Researcher: A tryptophan on a loop marks this site on the Streptomyces killer toxin-like beta/gamma crystallin domain-containing protein from Spongiactinospora rosea.

The target is: MGAAAAALTVLVAMPATPAHATNAVKCPSWVYSEYLEFHNDYRVCFANGGALSVAIYGVHTVWSGNNRVRYAFQRNIGSPVEWGQIDRKNGVAYHQPRIHKITAIQVW

The starting 84-residue minibinder is: SVLELFSNYMMEKIKKAKNSEEAIAVLQPYILIYRRFVRIYKYYKKLEEELGEPLDKELEKKLEKILEDMQKKIEEALEEIRKQ

Co-folded model of the target and the binder:
């Protein structure tokens, strides 16, 4: 039973991005962290001010953490791009029905 | 407990809030307290890891229960805000 190494491998797979750009980070075990969080069937977390092109599907909740954020999104497949924004730390935005795709984020 | 009293008062204020901005402002102190408990729990787990053994399993369970309850309350508050 040498399966212990597989769990370690999964935890460290994410590559680093430049410090002046927004980058994905491992989400803390408890939600509503200091990071920017996008909640869908999973949870995706981001750190550092800047911008990043992304492809995040099915988001129903955005949590700003210690940031202010703008995010470009499409409500449905083929929809025009719209911008959501949270201008405060510890802010929340809801999307019901879930948005199809977030395509870009800006963090400050 | 003090946390239960605070959360009951918080929920009353959220239900009476004039708009979502006011309601979220009522919730934010509770979120800050929650984050402090998360930091305490992370520190406990770091000490446990450094020592190579659990320090106090009953305290660990109590901290986890507090965090679960507070997270559930935050989710309840956010749902109440969403209904408005």
């Amino acid at each position: 039973m040498g399966a212990a190494a597989a769990a370690l491998t999964v935890l460290v797979a994410m590559p680093a991005t430049p410090a002046h750009a927004t980058n994905a980070v491992k989400c803390p075990s408890w939600v509503y962290s200091e990071y920017l969080e996008f909640h869908n069937d999973y949870r995706v977390c981001f750190a550092n001010g800047g911008a990043l092109s992304v492809a995040i599907y099915g988001v129903h909740t955005v949590w700003s953490g210690n940031n202010r954020v703008r995010y470009a999104f499409q409500r449905n497949i083929g929809s025009p791009v719209e911008w959501g924004q949270i201008d405060r730390k510890n802010g929340v935005a809801y999307h019901q029905p879930r948005i199809h795709k977030i395509t870009a984020i800006q963090v400050w | 407990s003090v946390l239960e009293l605070f959360s009951n008062y918080m929920m009353e204020k959220i239900k009476k809030a004039k708009n979502s901005e006011e309601a979220i402002a009522v919730l934010q102190p509770y979120i800050l307290i929650y984050r402090r408990f998360v930091r305490i729990y992370k520190y406990y787990k770091k000490l446990e890891e450094e020592l190579g053994e659990p320090l106090d399993k009953e305290l660990e369970k109590k901290l986890e229960k507090i965090l679960e309850d507070m997270q559930k309350k935050i989710e309840e508050a956010l749902e109440e805000i969403r209904k408005q």

How do they meet?

Modeller: Binder helices 2 and 3 lie against the target's loop residues Trp30, Val31, Tyr32, Arg88 and Asn90, and its strand residues Trp63, Val92 and Tyr94. Every structure and outcome here is computed rather than measured.

Researcher: What happens when the binder changes Tyr34 to Phe, Lys57 to Glu and Gln71 to Lys?

Modeller: The modelled interaction gets weaker. Phe lacks the hydroxyl for Tyr34's hydrogen bond to the backbone of target Val31, and Lys brings charge where Gln71 meets target Val31 and Tyr32. Either might hurt, but the candidate has no reliable pose.

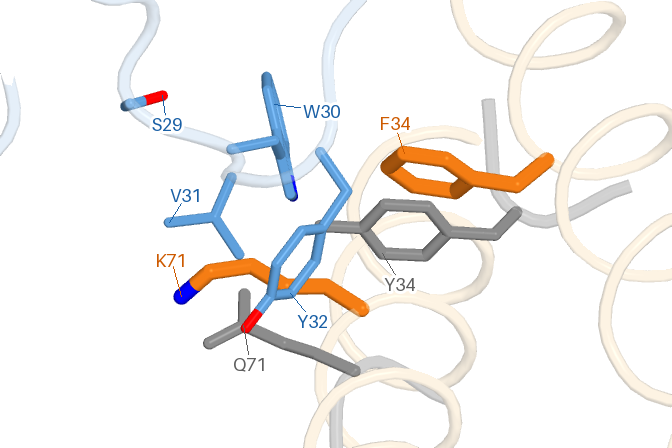
Tyr34 to Phe and Gln71 to Lys, with old side chains gray, new ones orange, and target residues, including Val31 and Tyr32, blue. Dashes in these pictures mark polar contacts in a single prediction; only those that persist from model to model count as bonds in the text.

Researcher: And Gln28 to Lys, Leu32 to Glu and Tyr34 to Phe, all in helix 2?

Modeller: They weaken the modelled interaction. Gln28 normally hydrogen-bonds to target Arg88, which Lys might repel, though the new contacts are uncertain and the mutations' effects cannot be separated.

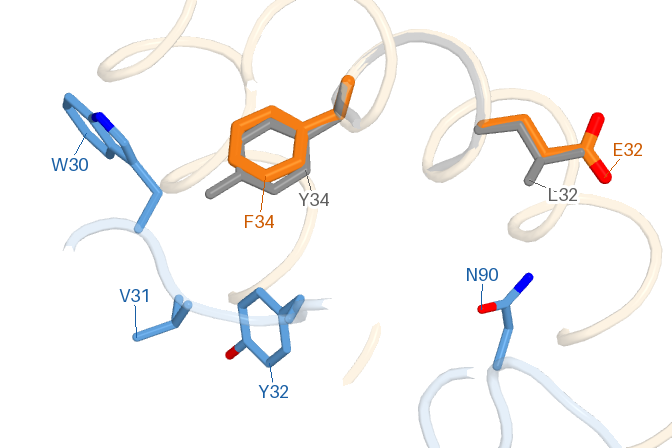
Tyr34 to Phe and Leu32 to Glu, overlaid on the earlier pose near target Val31 and Asn90.

Researcher: What about Ala25 to Thr, Gln28 to Asn and Gln71 to Phe?

Modeller: The predicted interaction is weaker. Asn may be too short to reach target Arg88, and Phe may crowd target Val31 and Tyr32, but no dependable structure confirms either idea.

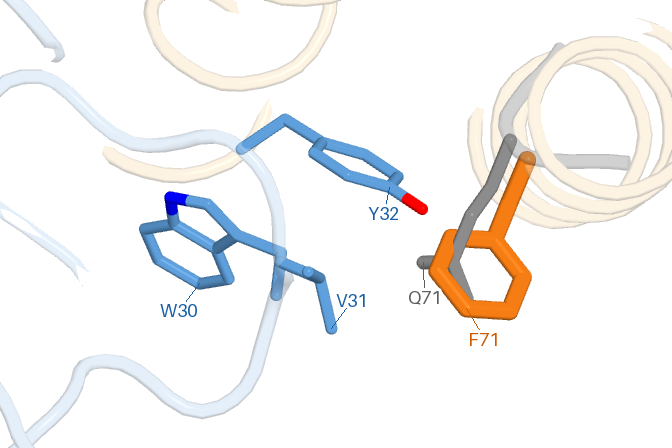
Gln71 to Phe beside target Trp30, Val31 and Tyr32.

Researcher: Leu32 to Ala, Tyr41 to Arg and Glu64 to Gln?

Modeller: This candidate's modelled interaction is weaker, and its placement unclear. Leu32 and Glu64 only graze the target, whereas Tyr41 rests on target Trp30, making the lost aromatic ring a plausible cause.

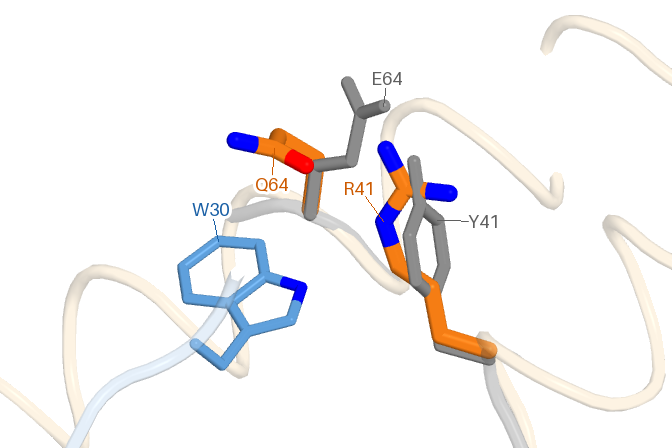
Tyr41 to Arg and Glu64 to Gln, overlaid on the earlier pose near target Trp30.

Researcher: How do Tyr34 to Ser, Arg35 to Met and Leu78 to Arg fare?

Modeller: The modelled interaction weakens. The new arrangement is unresolved, but the mutations remove side chains that hydrogen-bond to target Val31, Asn66 and Asn90, and put charge where Leu78 meets target Tyr32, Val92 and Tyr94.

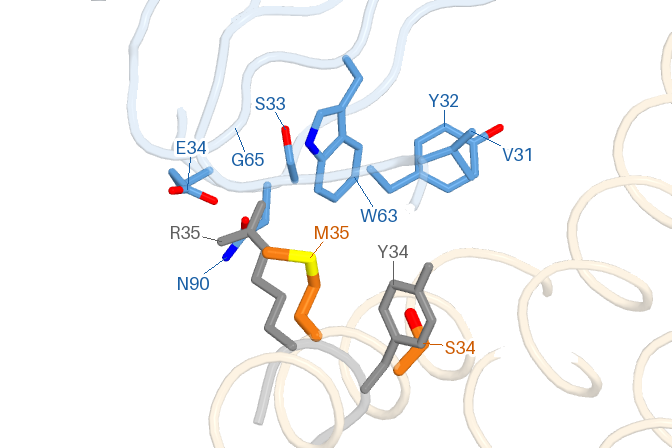
Arg35 to Met and Tyr34 to Ser near target Val31, Trp63 and Asn90.

Researcher: And Gln28 to Val, Arg35 to Ile and Leu78 to Val?

Modeller: The modelled interaction gets much weaker, with no trustworthy pose. Nonpolar side chains cannot reproduce the hydrogen bonds of binder Gln28 and Arg35, and Val78 has less reach. The starting design remains the baseline.

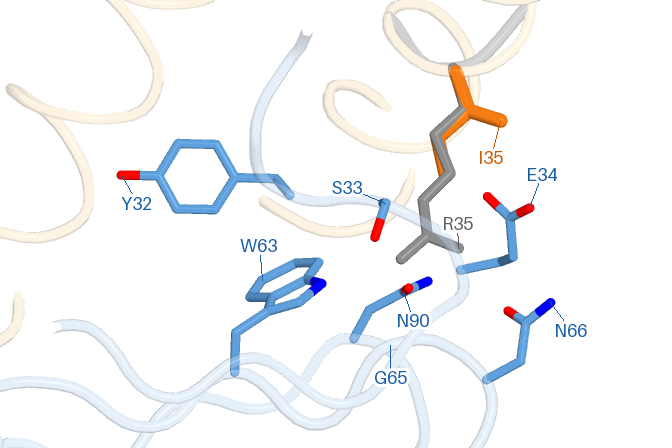
Arg35 to Ile, overlaid on the earlier pose near target Glu34, Asn66 and Asn90.

Researcher: What of Glu53 to Ile in a loop, with Leu67 to Val and Gln71 to Ile in helix 3?

Modeller: The modelled interaction gets stronger, and this candidate becomes the baseline. Val67 stays against target Trp30, position 71 shifts onto that ring from target Val31 and Tyr32, and binder Tyr34 gains contact with target Tyr32. Position 53 makes no lasting contact. A more hydrophobic surround probably suits the tryptophan, though no single mutation can take the credit.

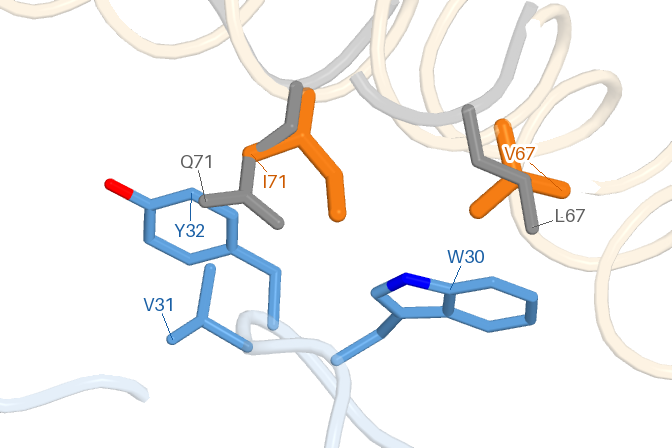
Gln71 to Ile and Leu67 to Val beside target Trp30, Val31 and Tyr32.

Researcher: Pro29 to Gly alone, in helix 2?

Modeller: It strengthens the modelled interaction and joins the baseline. Neither residue steadily touches the target, but neighbouring Gln28 now meets target Gly91 and Val92, hydrogen-bonding to the latter's backbone. Binder Ile31 loses target Asn90, and binder Arg35 loses target Glu34 and Asn66. Removing proline may let the helix settle differently.

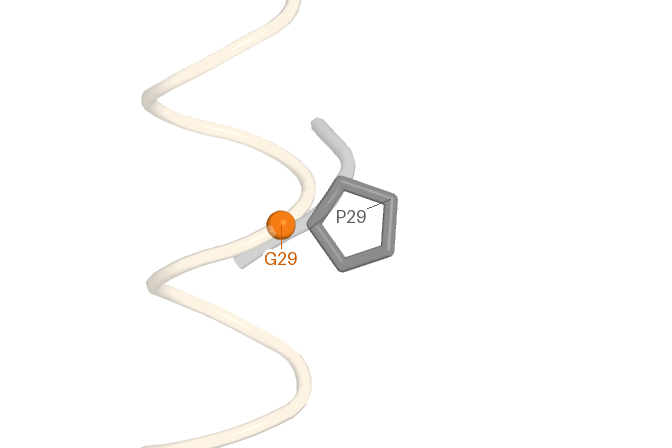
Pro29 to Gly, with the old binder overlaid on the new pose.

Researcher: What comes of Gln28 to Arg, Tyr34 to Phe and Arg82 to Lys?

Modeller: A much weaker modelled interaction. Arg28 gives up the bond to target Val92 and sits near target Arg88, a like charge. Phe34 loses the bond to target Val31, while Lys82 leaves target Tyr94 and only brushes target Gln96. Binder Ile24, Glu68 and Leu78 also lose contacts, so the damage looks widespread.

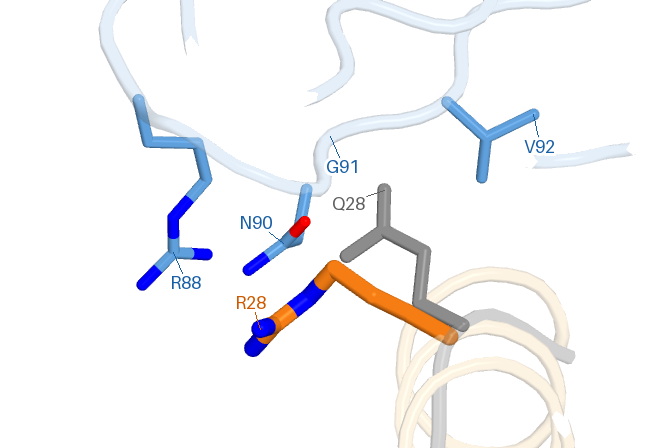
Gln28 to Arg near target Arg88, Asn90 and Val92.

Researcher: And Arg82 to Asn by itself?

Modeller: The modelled interaction becomes weaker. Both side chains lie against target Tyr94 and Gln96, so the contacts do not explain the difference.

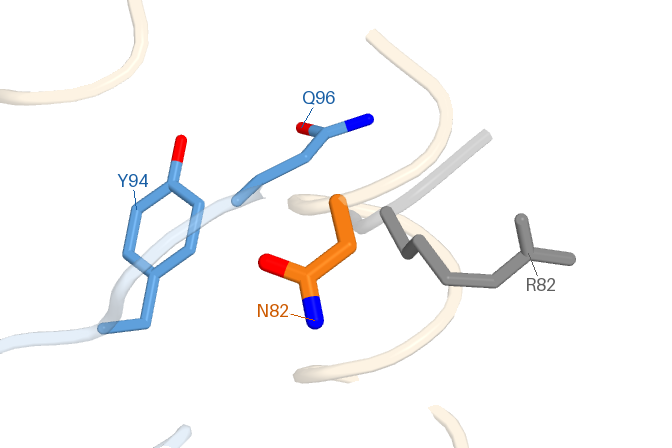
Arg82 to Asn beside target Tyr94 and Gln96.

Researcher: Leu32 to Gln?

Modeller: That greatly weakens the modelled interaction. In this baseline Leu32 sits against target Asn90, which Gln hardly reaches. Lost packing may contribute, although the visible change is small for such an effect.

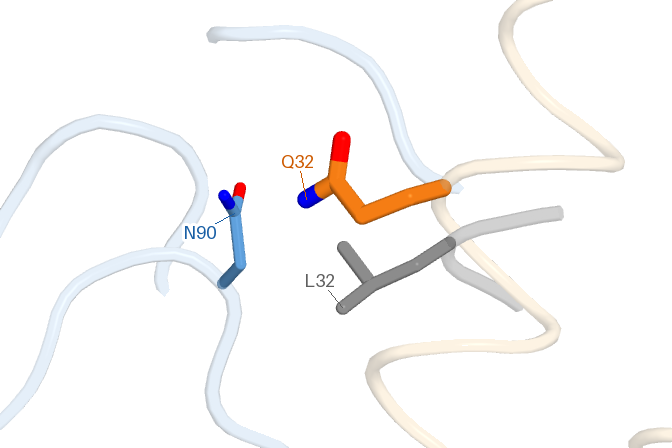
Leu32 to Gln beside target Asn90.

Researcher: What does Tyr41 to Arg do on its own?

Modeller: The modelled interaction gets far weaker. No convincing pose emerges, but the result suggests that flexible, charged Arg cannot replace an aromatic ring against target Trp30.

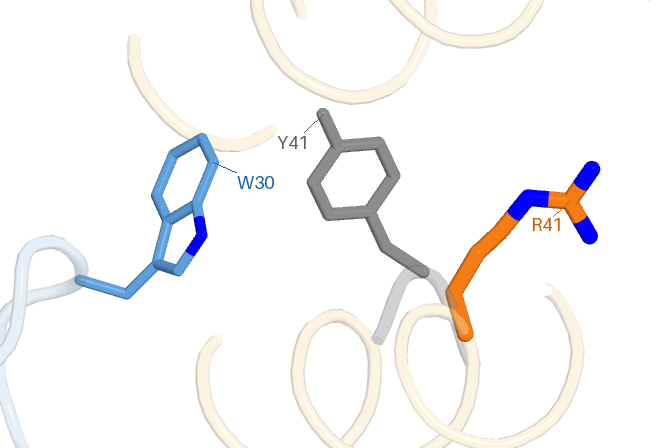
Tyr41 to Arg, overlaid on the earlier pose beside target Trp30.

Researcher: And Leu78 to Val alone?

Modeller: The predicted interaction is much weaker, and the binder's position uncertain. Leu78 reaches from helix 3 to target Tyr94. Val is also hydrophobic, but may be too short, and is less suited to a helix.

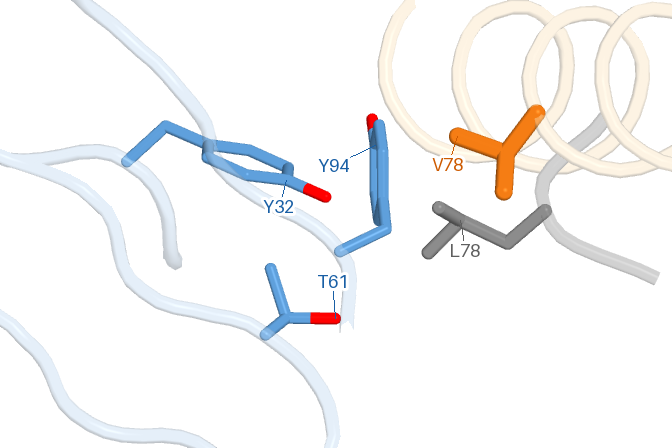
Leu78 to Val near target Tyr32, Thr61 and Tyr94.

Researcher: How about Leu32 to Glu?

Modeller: The modelled interaction weakens. Glu32 trades packing against target Asn90 for a salt bridge with target Arg88, and binder Lys42 pairs with target Glu34. However, binder Gln28 loses target Gly91, and binder Glu68 loses target Trp30. The charge pairs apparently do not repay the lost packing.

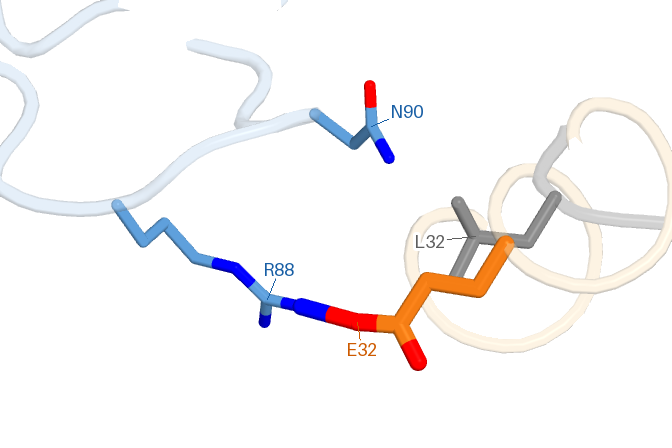
Leu32 to Glu near target Arg88 and Asn90.

Researcher: Ile31 to Ala, Leu32 to Ile and Glu68 to Asp?

Modeller: Together they make the modelled interaction much weaker. They trim the side chain lying against target Tyr32 and Trp63, reshape the one at target Asn90 and shorten one at target Trp30. Poorer packing is plausible, but the new geometry is unknown.

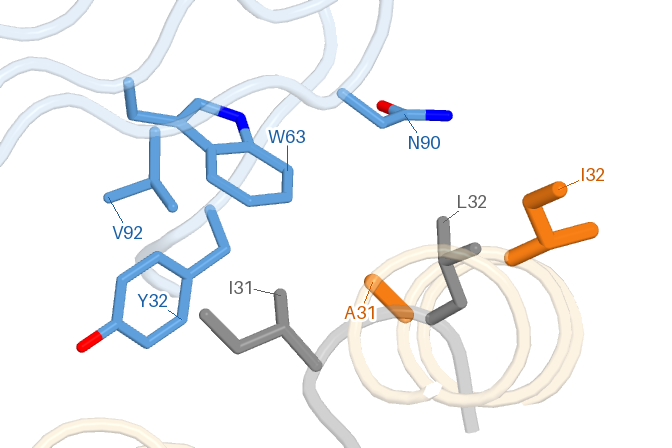
Ile31 to Ala and Leu32 to Ile near target Tyr32, Trp63 and Asn90.

Researcher: What about Lys42 to Phe, Glu64 to Ser and Leu78 to Tyr?

Modeller: The modelled interaction weakens sharply, leaving no settled pose. Ser may lose Glu64's contact with target Trp30, which Lys42 only skims, and Tyr may be too bulky for Leu78's place beside target Tyr94.

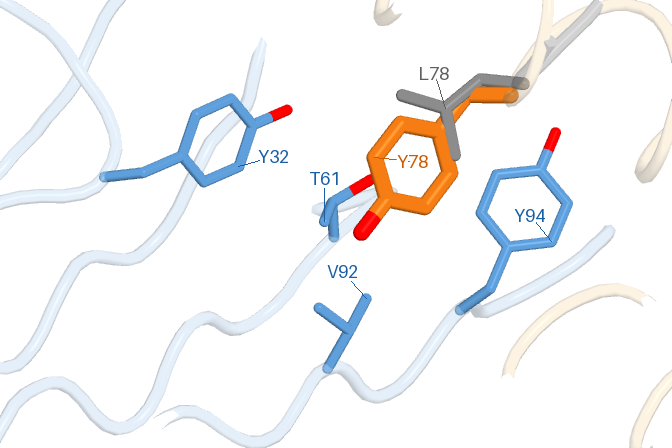
Leu78 to Tyr, overlaid on the earlier pose near target Tyr32, Val92 and Tyr94.

Researcher: And Gln28 to Ala, Arg35 to Thr and Ile74 to Val?

Modeller: This candidate has a far weaker modelled interaction. Ala28 loses target Gly91 and Val92. Thr35 still meets target Trp63, but lacks the hydrogen bonds that Arg35 now makes to the backbone of target Tyr32 and Ser33. Val74 stays against target Tyr32. The losses seem to outweigh a new salt bridge between binder Lys42 and target Glu34.

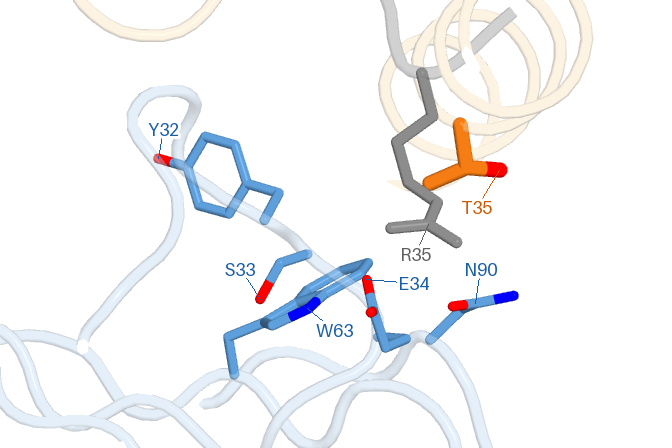
Arg35 to Thr near target Tyr32, Ser33 and Trp63.

Researcher: Leu78 to Ile?

Modeller: The modelled interaction gets much weaker. Ile matches Leu in size but branches nearer the backbone, so shape probably matters beside target Tyr94, though the candidate cannot be placed reliably.

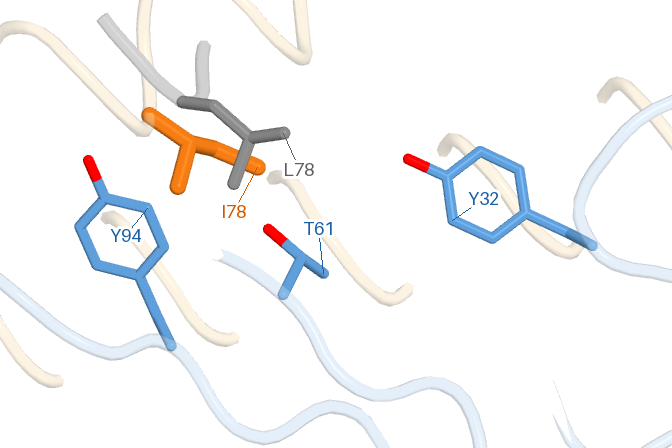
Leu78 to Ile, overlaid on the earlier pose near target Tyr32 and Tyr94.

Researcher: What happens with Gln28 to Glu, Ile81 to Leu and Arg82 to Glu?

Modeller: The modelled interaction gets much stronger, and all three enter the baseline. Glu28 keeps the contacts with target Gly91 and Val92, including the backbone hydrogen bond, and adds a salt bridge with target Arg88. Leu81 still meets target Tyr94, and Glu82 target Tyr94 and Gln96. Adding a charge pair without sacrificing packing is a likely explanation, but no candidate isolates it.

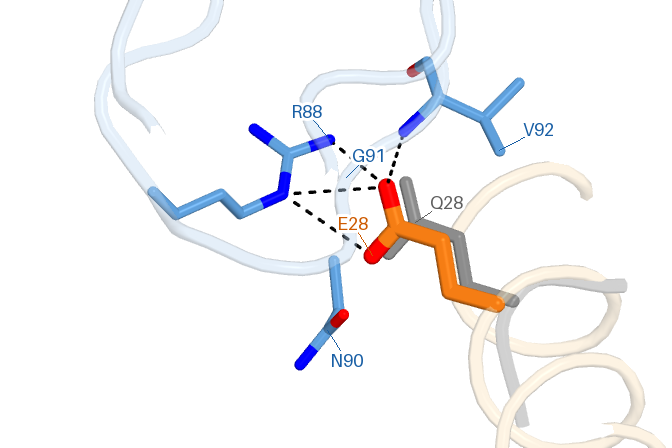
Gln28 to Glu near target Arg88, Gly91 and Val92.

Researcher: Which design is best overall?

Modeller: That one, with a predicted interaction far stronger than at the start. It carries Gln28 to Glu, Pro29 to Gly, Glu53 to Ile, Leu67 to Val, Gln71 to Ile, Ile81 to Leu and Arg82 to Glu.

Its sequence is: SVLELFSNYMMEKIKKAKNSEEAIAVLEGYILIYRRFVRIYKYYKKLEEELGIPLDKELEKKLEKIVEDMIKKIEEALEELEKQ

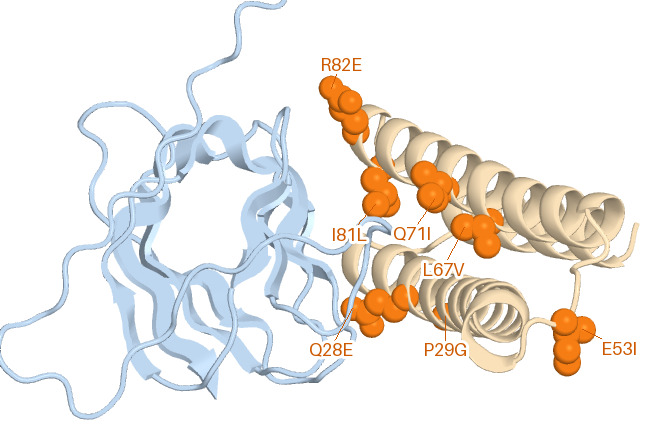
The final complex, with the target pale blue, the binder pale orange and side chains that differ from the start as orange spheres.

Researcher: So what does this target want from a binder?

Modeller: The predictions favor hydrophobic packing around its aromatic rings. Binder Val38, Tyr41, Val67 and Ile71 surround target Trp30, binder Ile31 and Ile74 meet target Tyr32, and binder Leu78 and Leu81 cover target Tyr94. The favored design also hydrogen-bonds to the target's backbone through binder Glu28, Tyr34 and Arg35, with Glu28 offering a negative charge to target Arg88. Support for those polar choices comes only from combined mutations.

Single mutations favor binder Gly29 over Pro, Leu32 over Gln or Glu, Tyr41 over Arg, Arg82 over Asn, and Leu78 over Val or Ile. The predictions argue against positive charge at binder position 28, removing the backbone-bonding groups, and gaining salt bridges at the expense of packing.